# Side-chain choices for an antibody Fv against a CBS domain protein

The target is a CBS domain-containing protein from Streptosporangiaceae, and the sequence used here may be just one domain of it.

Target sequence: MLVREVMTAPVVTVPRTWTATQAVRLLCEKDITAAPVVDESGRMIGIVSEMDLLRGELEADPRAYLHFAAASDARPALEVEEVMTPNVKTVREDTDVLELVELLVTMGMKSVPVVRGDELVGIVSRRDLMRMLAAGGDDADQ

Starting Fv, heavy and light variable domains: VH: EVKLQESGPSLVKPSQTLSLTCSVTGDSVTTSSWSWIRQFPGNRLEYMGFVSKDGSTYYNPSLKSRISITRDTSKNQYYLDLNSVTTEDTAVYYCANRFLEYWGQGTTVTVSS VL: DIELTQSPATLSVTPGNSVSISCRASQSGSGSNASLYVFWYQQKSHESPRLLIKYLNELESGIPSRFSGSGSGTDFTLSINSVETEDLAVYFCQQRVLRRTTFGGGTKLEIK

Computed backbone of the complex, before any changes:
């Protein structure tokens, strides 16, 4: 079974120039937990997750909970490039799913971007693997 | 493709305000965030601050009472003002994008009577 | 607040030999990703700094593969394998912790 058979495509991405707030809205709108961050040429430079966005907000200004209006007026919005996880491992679309399981389960990655050459073509989450396993369980005879 | 060019006086007297301009080509001052950095004699670099794409600013705490970074969207320029300078502010001043990928050539400013 | 200490301050090397430059943060940055927000710059005489390594270990486009970055926690390293004469420069580490940016003191690489 190949990665392209379980991946989500097309991939939802976040431009590097977006604010963390814009990224939060996109993740919520699409009901996803992470998205690749891309530069002006569409090249992936990182991945941003819900946890990255939450940690970034709290660590940037822990007092924000106490002084929302004043803190917001005084400081720049966080950009996704300030909070994302760089150095993202990828897999090819024609890779065996077993390699994907190592990245998602053993190494603890939340999502793995899928590439064809340098082109981002999909993404796979642990949820995609769970859906695959659930479908295979239904097809237990024959 | 993105080019940054510093301009301003090369000599400023103590207690005056140092004012520099960065002209940006190949990008817009409203779609990205833009920084000022300075380099002292002896090579030490100091990050001074940035103006965000929404116009808000962040300043190095060591400079916060003296520094102002502003922009003019119609000219596609952003500016550094450093108040109450002393000879210790003598440095090469660079403009750069927020994440320091593109740097200007730098402009030398000497603070002297 | 975080200070970056580079060592050594000056290196002399014969072309073809390899060198390493150390950068140490005085404490861990806030955030789980702080050790990945490490950057290395090369500055040749009369030039502005040039980005070499981004995000700890990613080579910037157009930079020779003899340059590499590594590290974890508070300890970071720039390695130059088989130094060439054009590598004569001052090298700076830089760490970004959210909005804050800090540079190391620099390392002069001299060619024998």

The site consists largely of target loops, around Arg16 and Thr17 and along the stretch from Pro76 to Asn87, with helical residues at Arg55, Glu59 and Glu81 to Val83. Numbering runs sequentially along each chain, without an antibody numbering scheme. Binder residues are labeled heavy or light, and all others belong to the target.

Every structure and binding effect here comes from computation, not measurement. Each candidate is built on the incumbent, the best design so far, and compared with it.

## 1. Heavy position 57, isoleucine

This candidate has isoleucine in place of heavy Thr57, a CDR-H2 residue that only grazes Pro76. Computed binding is essentially unchanged, and the starting design remains the incumbent.

Isoleucine grazes Pro76 too, while light Leu98 loses contact with Ala60. The position probably sits too far out for extra hydrophobic surface to matter.

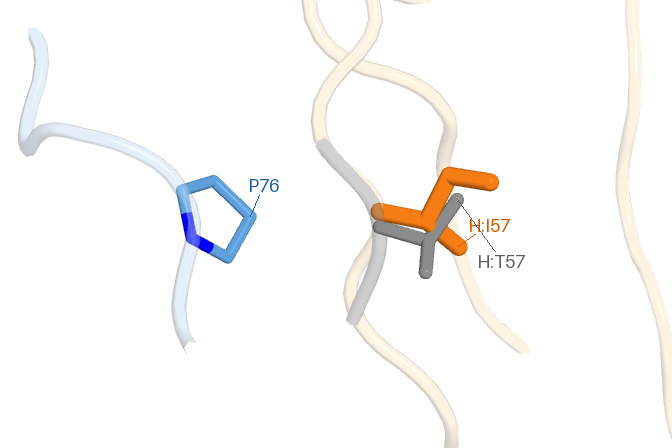
Isoleucine in place of heavy Thr57 near Pro76, with the old side chain gray, the new one orange and target residues blue. Only one of the repeated predictions is pictured each time, with dashes for its possible hydrogen bonds; some don't hold up in repeat predictions, and the text doesn't count them.

## 2. Light position 32, leucine

In CDR-L1, leucine goes in place of light Ser32, which lies against Arg55 and hydrogen-bonds to it. The calculation has no real preference, so serine stays.

Leucine still rests on Arg55 but cannot form the hydrogen bond, and light Leu98 comes away from Glu59. That bond may be worth little, as is common when water can substitute.

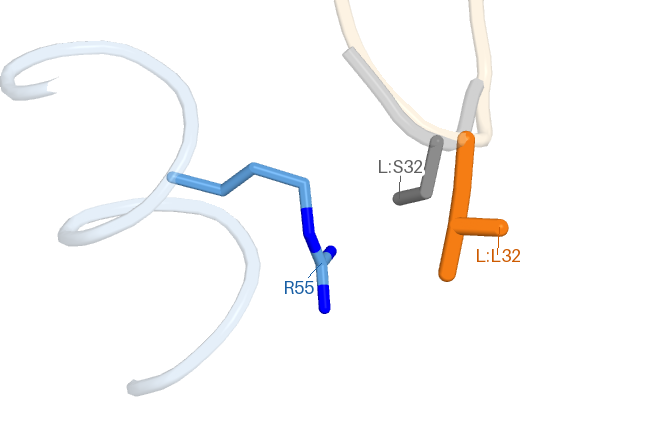
Leucine in place of light Ser32, shown with Arg55.

## 3. Heavy position 98, aspartate

Aspartate in place of heavy Arg98 reverses the charge of a CDR-H3 residue that forms a salt bridge with Glu82. The candidate is predicted to bind worse and is dropped.

The new carboxylate sits near Glu79, where it likely meets repulsion. Light Arg96 picks up a bridge to Glu82, but heavy Ser33 loses its bond to Glu79 and heavy Glu101 its bridge to Arg16.

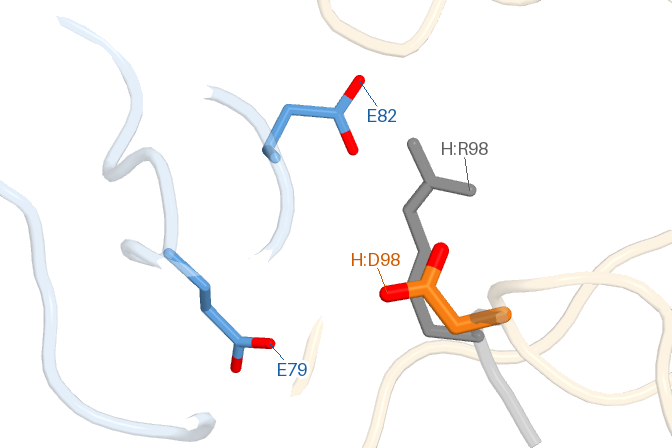
Aspartate in place of heavy Arg98, with Glu79 and Glu82.

## 4. Light position 37, valine

Next comes valine in place of light Tyr37. This CDR-L1 tyrosine leans on Glu82 and hydrogen-bonds to the backbone of Glu82, Val83 and Met84. Computed binding goes down sharply, and the incumbent stands.

No reliable pose emerges, so the new contacts are unknown. Valine is short and has no polar group, which presumably leaves that target backbone without a partner.

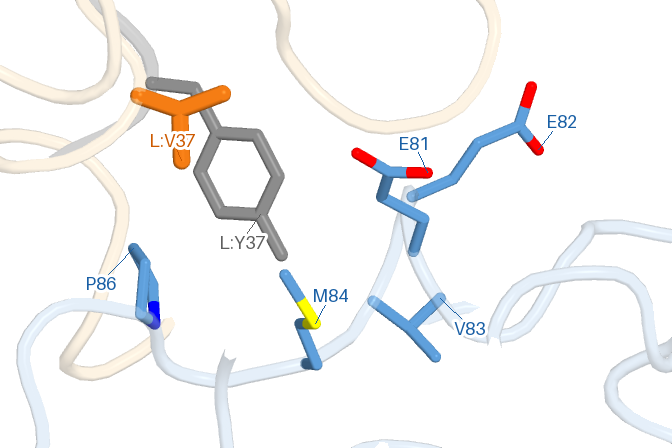
Valine in place of light Tyr37, with Glu81 to Met84 and Pro86.

## 5. Heavy position 33, aspartate

Heavy Ser33, in CDR-H1, hydrogen-bonds to Glu79. With aspartate in place of that serine, the design is disfavored by the calculation and set aside.

A neutral hydroxyl that suited Glu79 has become a negative charge beside it. Repulsion and the lost bond probably outweigh a new contact between light Tyr37 and Pro86.

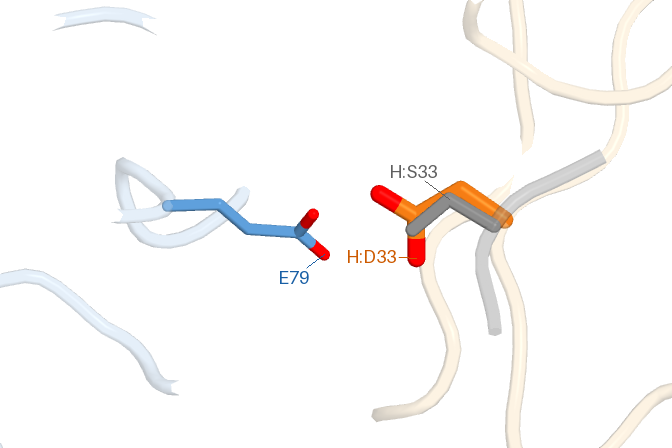
Aspartate in place of heavy Ser33, next to Glu79.

## 6. Light position 55, glycine

Here glycine stands in place of light Tyr55 in CDR-L2. The tyrosine covers Glu81, Met84 and Pro86, hydrogen-bonds to Glu81, and bonds to Asn87 through its own backbone. This candidate is predicted to bind much worse, so tyrosine is retained.

The complex cannot be modeled with confidence. Glycine removes a broad packing surface along with the hydroxyl and may also loosen the loop, and these effects cannot be separated here.

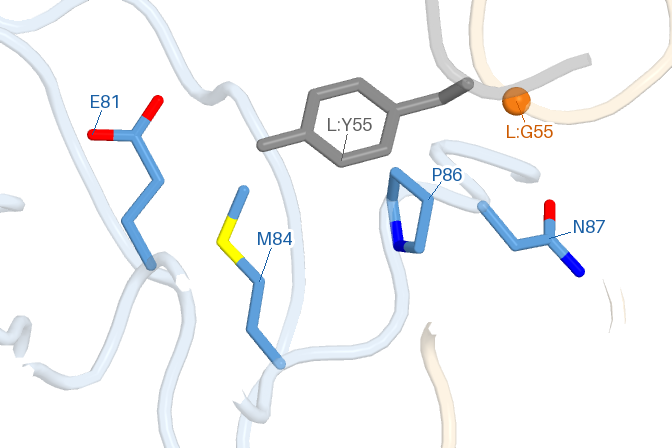
Glycine in place of light Tyr55, with Glu81, Met84, Pro86 and Asn87.

## 7. Light position 57, serine

Also in CDR-L2, serine in place of light Asn57 shortens a side chain that hydrogen-bonds to Asn87. Computed binding holds about level, and the replacement is not adopted.

Serine hardly reaches Asn87. Elsewhere, light Asn33 gains a bond to Asp52 and light Leu98 leaves Ala60. The lost bond seems either minor or offset.

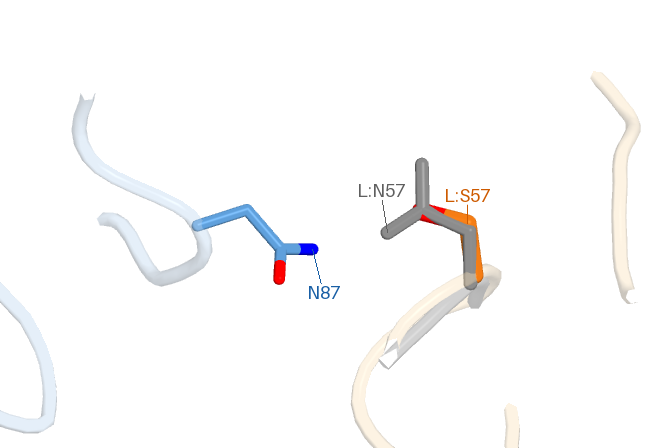
Serine in place of light Asn57, near Asn87.

## 8. Light position 37, aspartate

This time aspartate goes in place of light Tyr37, the residue bonded to the backbone from Glu82 to Met84. The calculation strongly disfavors it, leaving the incumbent as it is.

As with valine, there is no trustworthy pose. Polarity alone appears insufficient: aspartate is short, cannot donate a hydrogen bond when ionized, and would bring negative charge toward Glu81 and Glu82.

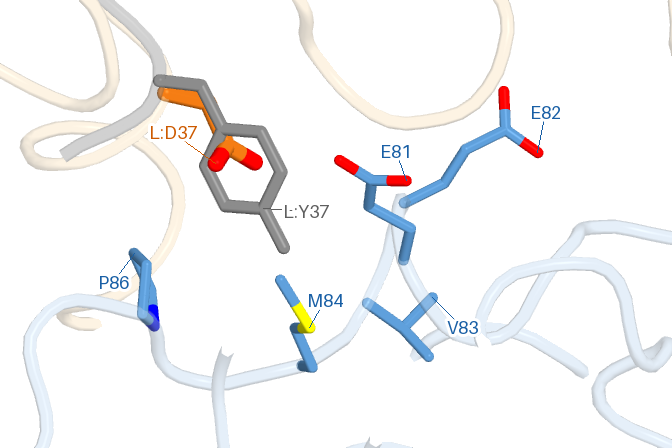
Aspartate in place of light Tyr37, with Glu81 to Met84 and Pro86.

## 9. Heavy position 99, tyrosine

Tyrosine in place of heavy Phe99 adds a hydroxyl to a CDR-H3 ring lying against Glu79, Glu81 and Glu82. The candidate is predicted to bind better and becomes the incumbent.

The ring now contacts Arg16, Thr17 and Glu81, and the residue hydrogen-bonds to Glu79. Tyrosine likely suits these polar surroundings because it keeps aromatic packing while offering a donor. The light chain adjusts too: Tyr37 gains contact with Pro86 and Arg99 bonds to the Ala77 backbone, while Asn33 and Tyr37 release the Val83 backbone.

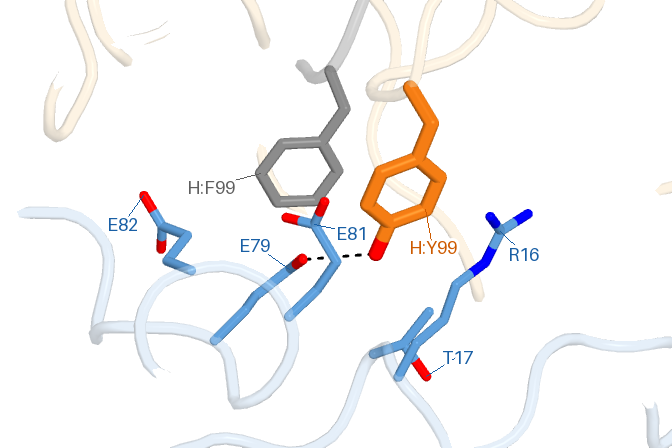
Tyrosine in place of heavy Phe99, with Arg16, Thr17, Glu79, Glu81 and Glu82.

## 10. Light position 37, arginine

The replacement is arginine in place of light Tyr37, which in the current incumbent touches Glu81 and Pro86 and bonds to the backbone of Glu81, Glu82 and Met84. Predicted binding barely moves, so tyrosine stays.

Arginine bonds to the backbone of the same residues, with its packing shifted to Glu82 and Val83. Taken with valine and aspartate, this suggests that the position needs reach and a hydrogen-bond donor more than a ring.

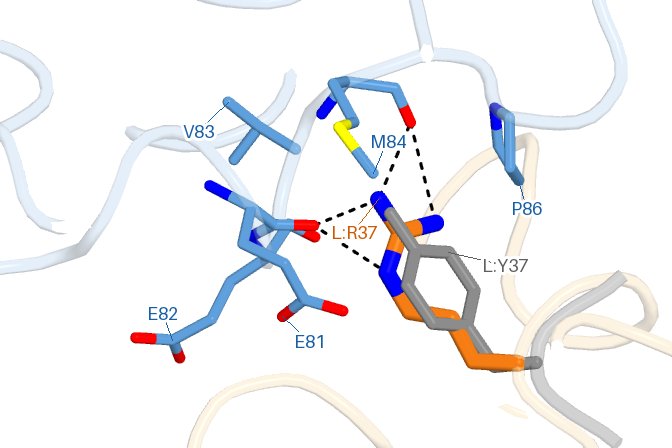
Arginine in place of light Tyr37, with Glu81 to Met84 and Pro86.

## 11. Heavy position 98, lysine

Lysine in place of heavy Arg98 keeps the positive charge that pairs with Glu82 but changes its shape. Computed binding goes up, and this is the new incumbent, carrying heavy Lys98 and Tyr99.

Lysine lies along Glu79 and forms salt bridges with it as well as Glu82. Its compact ammonium group may fit between the carboxylates more easily than arginine's flat guanidinium.

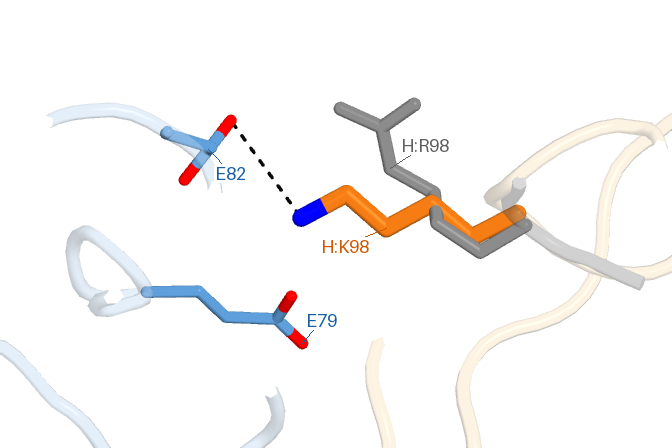
Lysine in place of heavy Arg98, with Glu79 and Glu82.

## 12. Light position 96, asparagine

In the incumbent, light Arg96 of CDR-L3 forms a salt bridge with Glu81. Asparagine in place of this arginine is predicted to bind far worse and is not kept.

The shorter, neutral side chain finds no lasting partner on the target. Heavy Glu101 ends up near Glu81, and heavy Tyr99 slips off Arg16 and Thr17, although heavy Lys53 gains a bridge to Glu79. The arginine plausibly both holds Glu81 and offsets nearby negative charge.

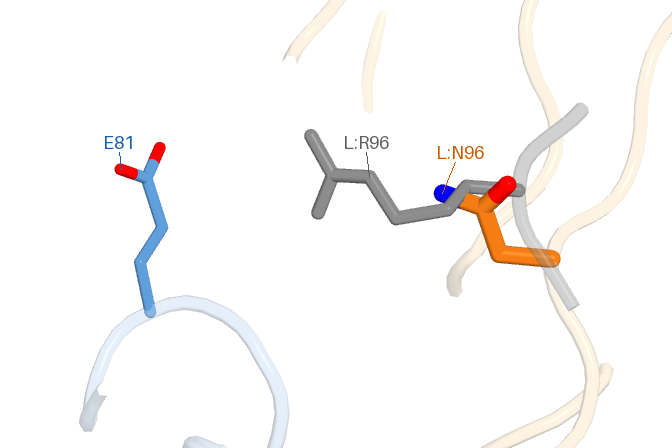
Asparagine in place of light Arg96, shown with Glu81.

## 13. Heavy position 98, leucine

Now leucine goes in place of heavy Lys98, which rests on Glu79 and pairs with Glu79 and Glu82. Computed binding goes down steeply, so lysine remains.

Leucine keeps the packing against Glu79 but loses the salt bridges, and heavy Tyr99 loses Thr17. With lysine preferred to arginine, and both aspartate and leucine disfavored, a well-placed positive charge looks like the requirement.

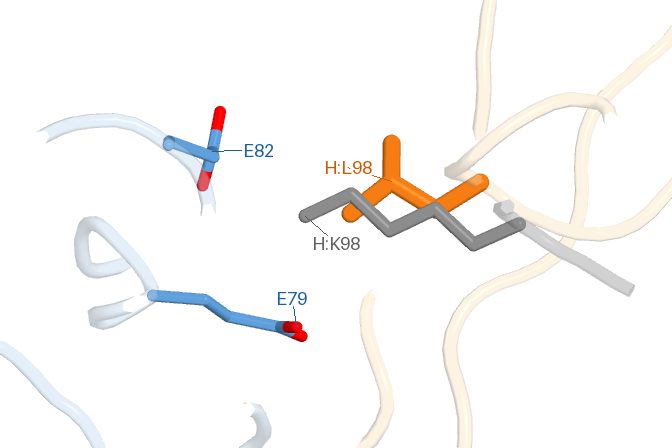
Leucine in place of heavy Lys98, with Glu79 and Glu82.

## 14. Light position 33, phenylalanine

This candidate puts phenylalanine in place of light Asn33, a CDR-L1 residue now hydrogen-bonded to Thr85. It is heavily disfavored by the calculation, and the incumbent carries on.

The ring gives up that bond and settles against Arg55, Glu59 and Val83, while light Tyr37 adds packing on Glu81 and Glu82. The contacts do not explain so large a drop, though a bulky nonpolar group may fit poorly among charged residues.

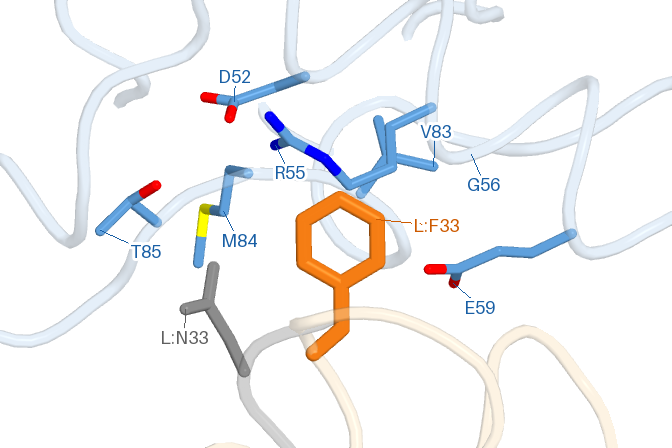
Phenylalanine in place of light Asn33, with nearby residues including Arg55, Glu59, Val83 and Thr85.

## 15. Heavy position 101, asparagine

Asparagine in place of heavy Glu101 neutralizes the CDR-H3 residue that forms a salt bridge with Arg16. The result is predicted to bind much worse, and glutamate is kept.

Asparagine makes no persistent target contact, and no other contacts change appreciably. That points to the lost Arg16 bridge as the likely cause.

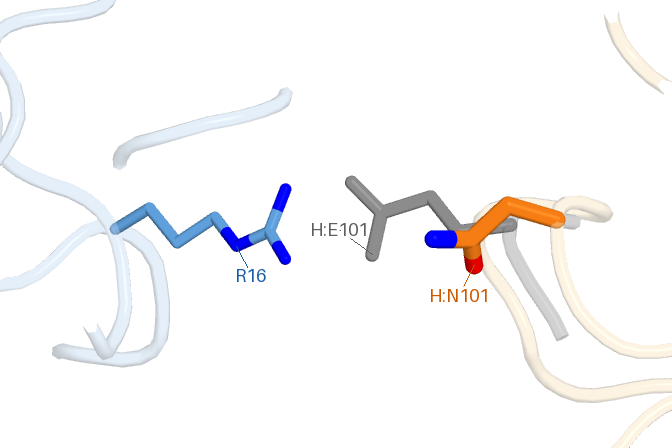
Asparagine in place of heavy Glu101, shown with Arg16.

## 16. Light position 32, proline

Here proline goes in place of light Ser32, which by now only brushes Arg55 and Glu59. The calculation rates the two designs about equally, so the incumbent is unchanged.

Proline sits against Arg55, and light Asn33 gains contact with Pro86. Since leucine was also neutral, this position appears tolerant.

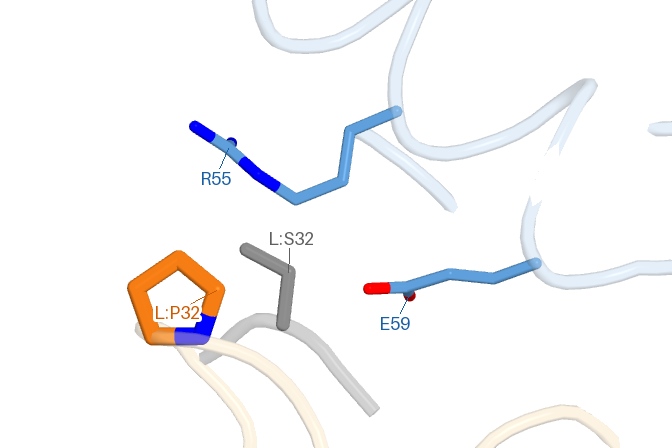
Proline in place of light Ser32, with Arg55 and Glu59.

## The resulting design

The best design is candidate 11, with tyrosine in place of heavy Phe99 and lysine in place of heavy Arg98. It is predicted to bind far better than the start, and its interface is modeled with confidence.

Final sequence: VH: EVKLQESGPSLVKPSQTLSLTCSVTGDSVTTSSWSWIRQFPGNRLEYMGFVSKDGSTYYNPSLKSRISITRDTSKNQYYLDLNSVTTEDTAVYYCANKYLEYWGQGTTVTVSS VL: DIELTQSPATLSVTPGNSVSISCRASQSGSGSNASLYVFWYQQKSHESPRLLIKYLNELESGIPSRFSGSGSGTDFTLSINSVETEDLAVYFCQQRVLRRTTFGGGTKLEIK

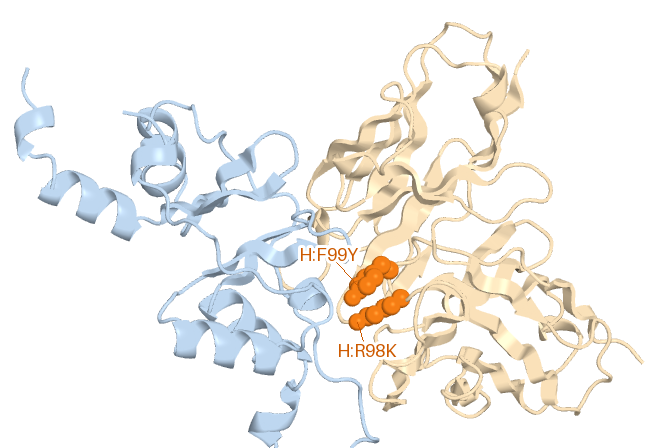
The whole final complex, with the target pale blue, the binder pale orange and the side chains that differ from the start as orange spheres.

## What this target wants from a binder

The predictions favor matching charges around the acidic cluster of Glu79, Glu81 and Glu82. That means lysine at heavy 98 and arginine at light 96, with glutamate at heavy 101 to meet the target's Arg16. Heavy 99 does better with tyrosine, which can both pack and bond to Glu79.

On the light chain, they also favor a long hydrogen-bond donor at 37, tyrosine or arginine, to reach the backbone from Glu81 to Met84. Tyr55 is worth keeping over Glu81, Met84 and Pro86, as is the small, polar Asn33. Heavy 57, light 32 and light 57 tolerate the replacements tried but show no predicted gain.

The calculations argue against acidic side chains near Glu79 at heavy 33 or 98, neutralizing the salt-bridging residues, shortening light Tyr37 or Tyr55, and placing a bulky nonpolar ring at light 33.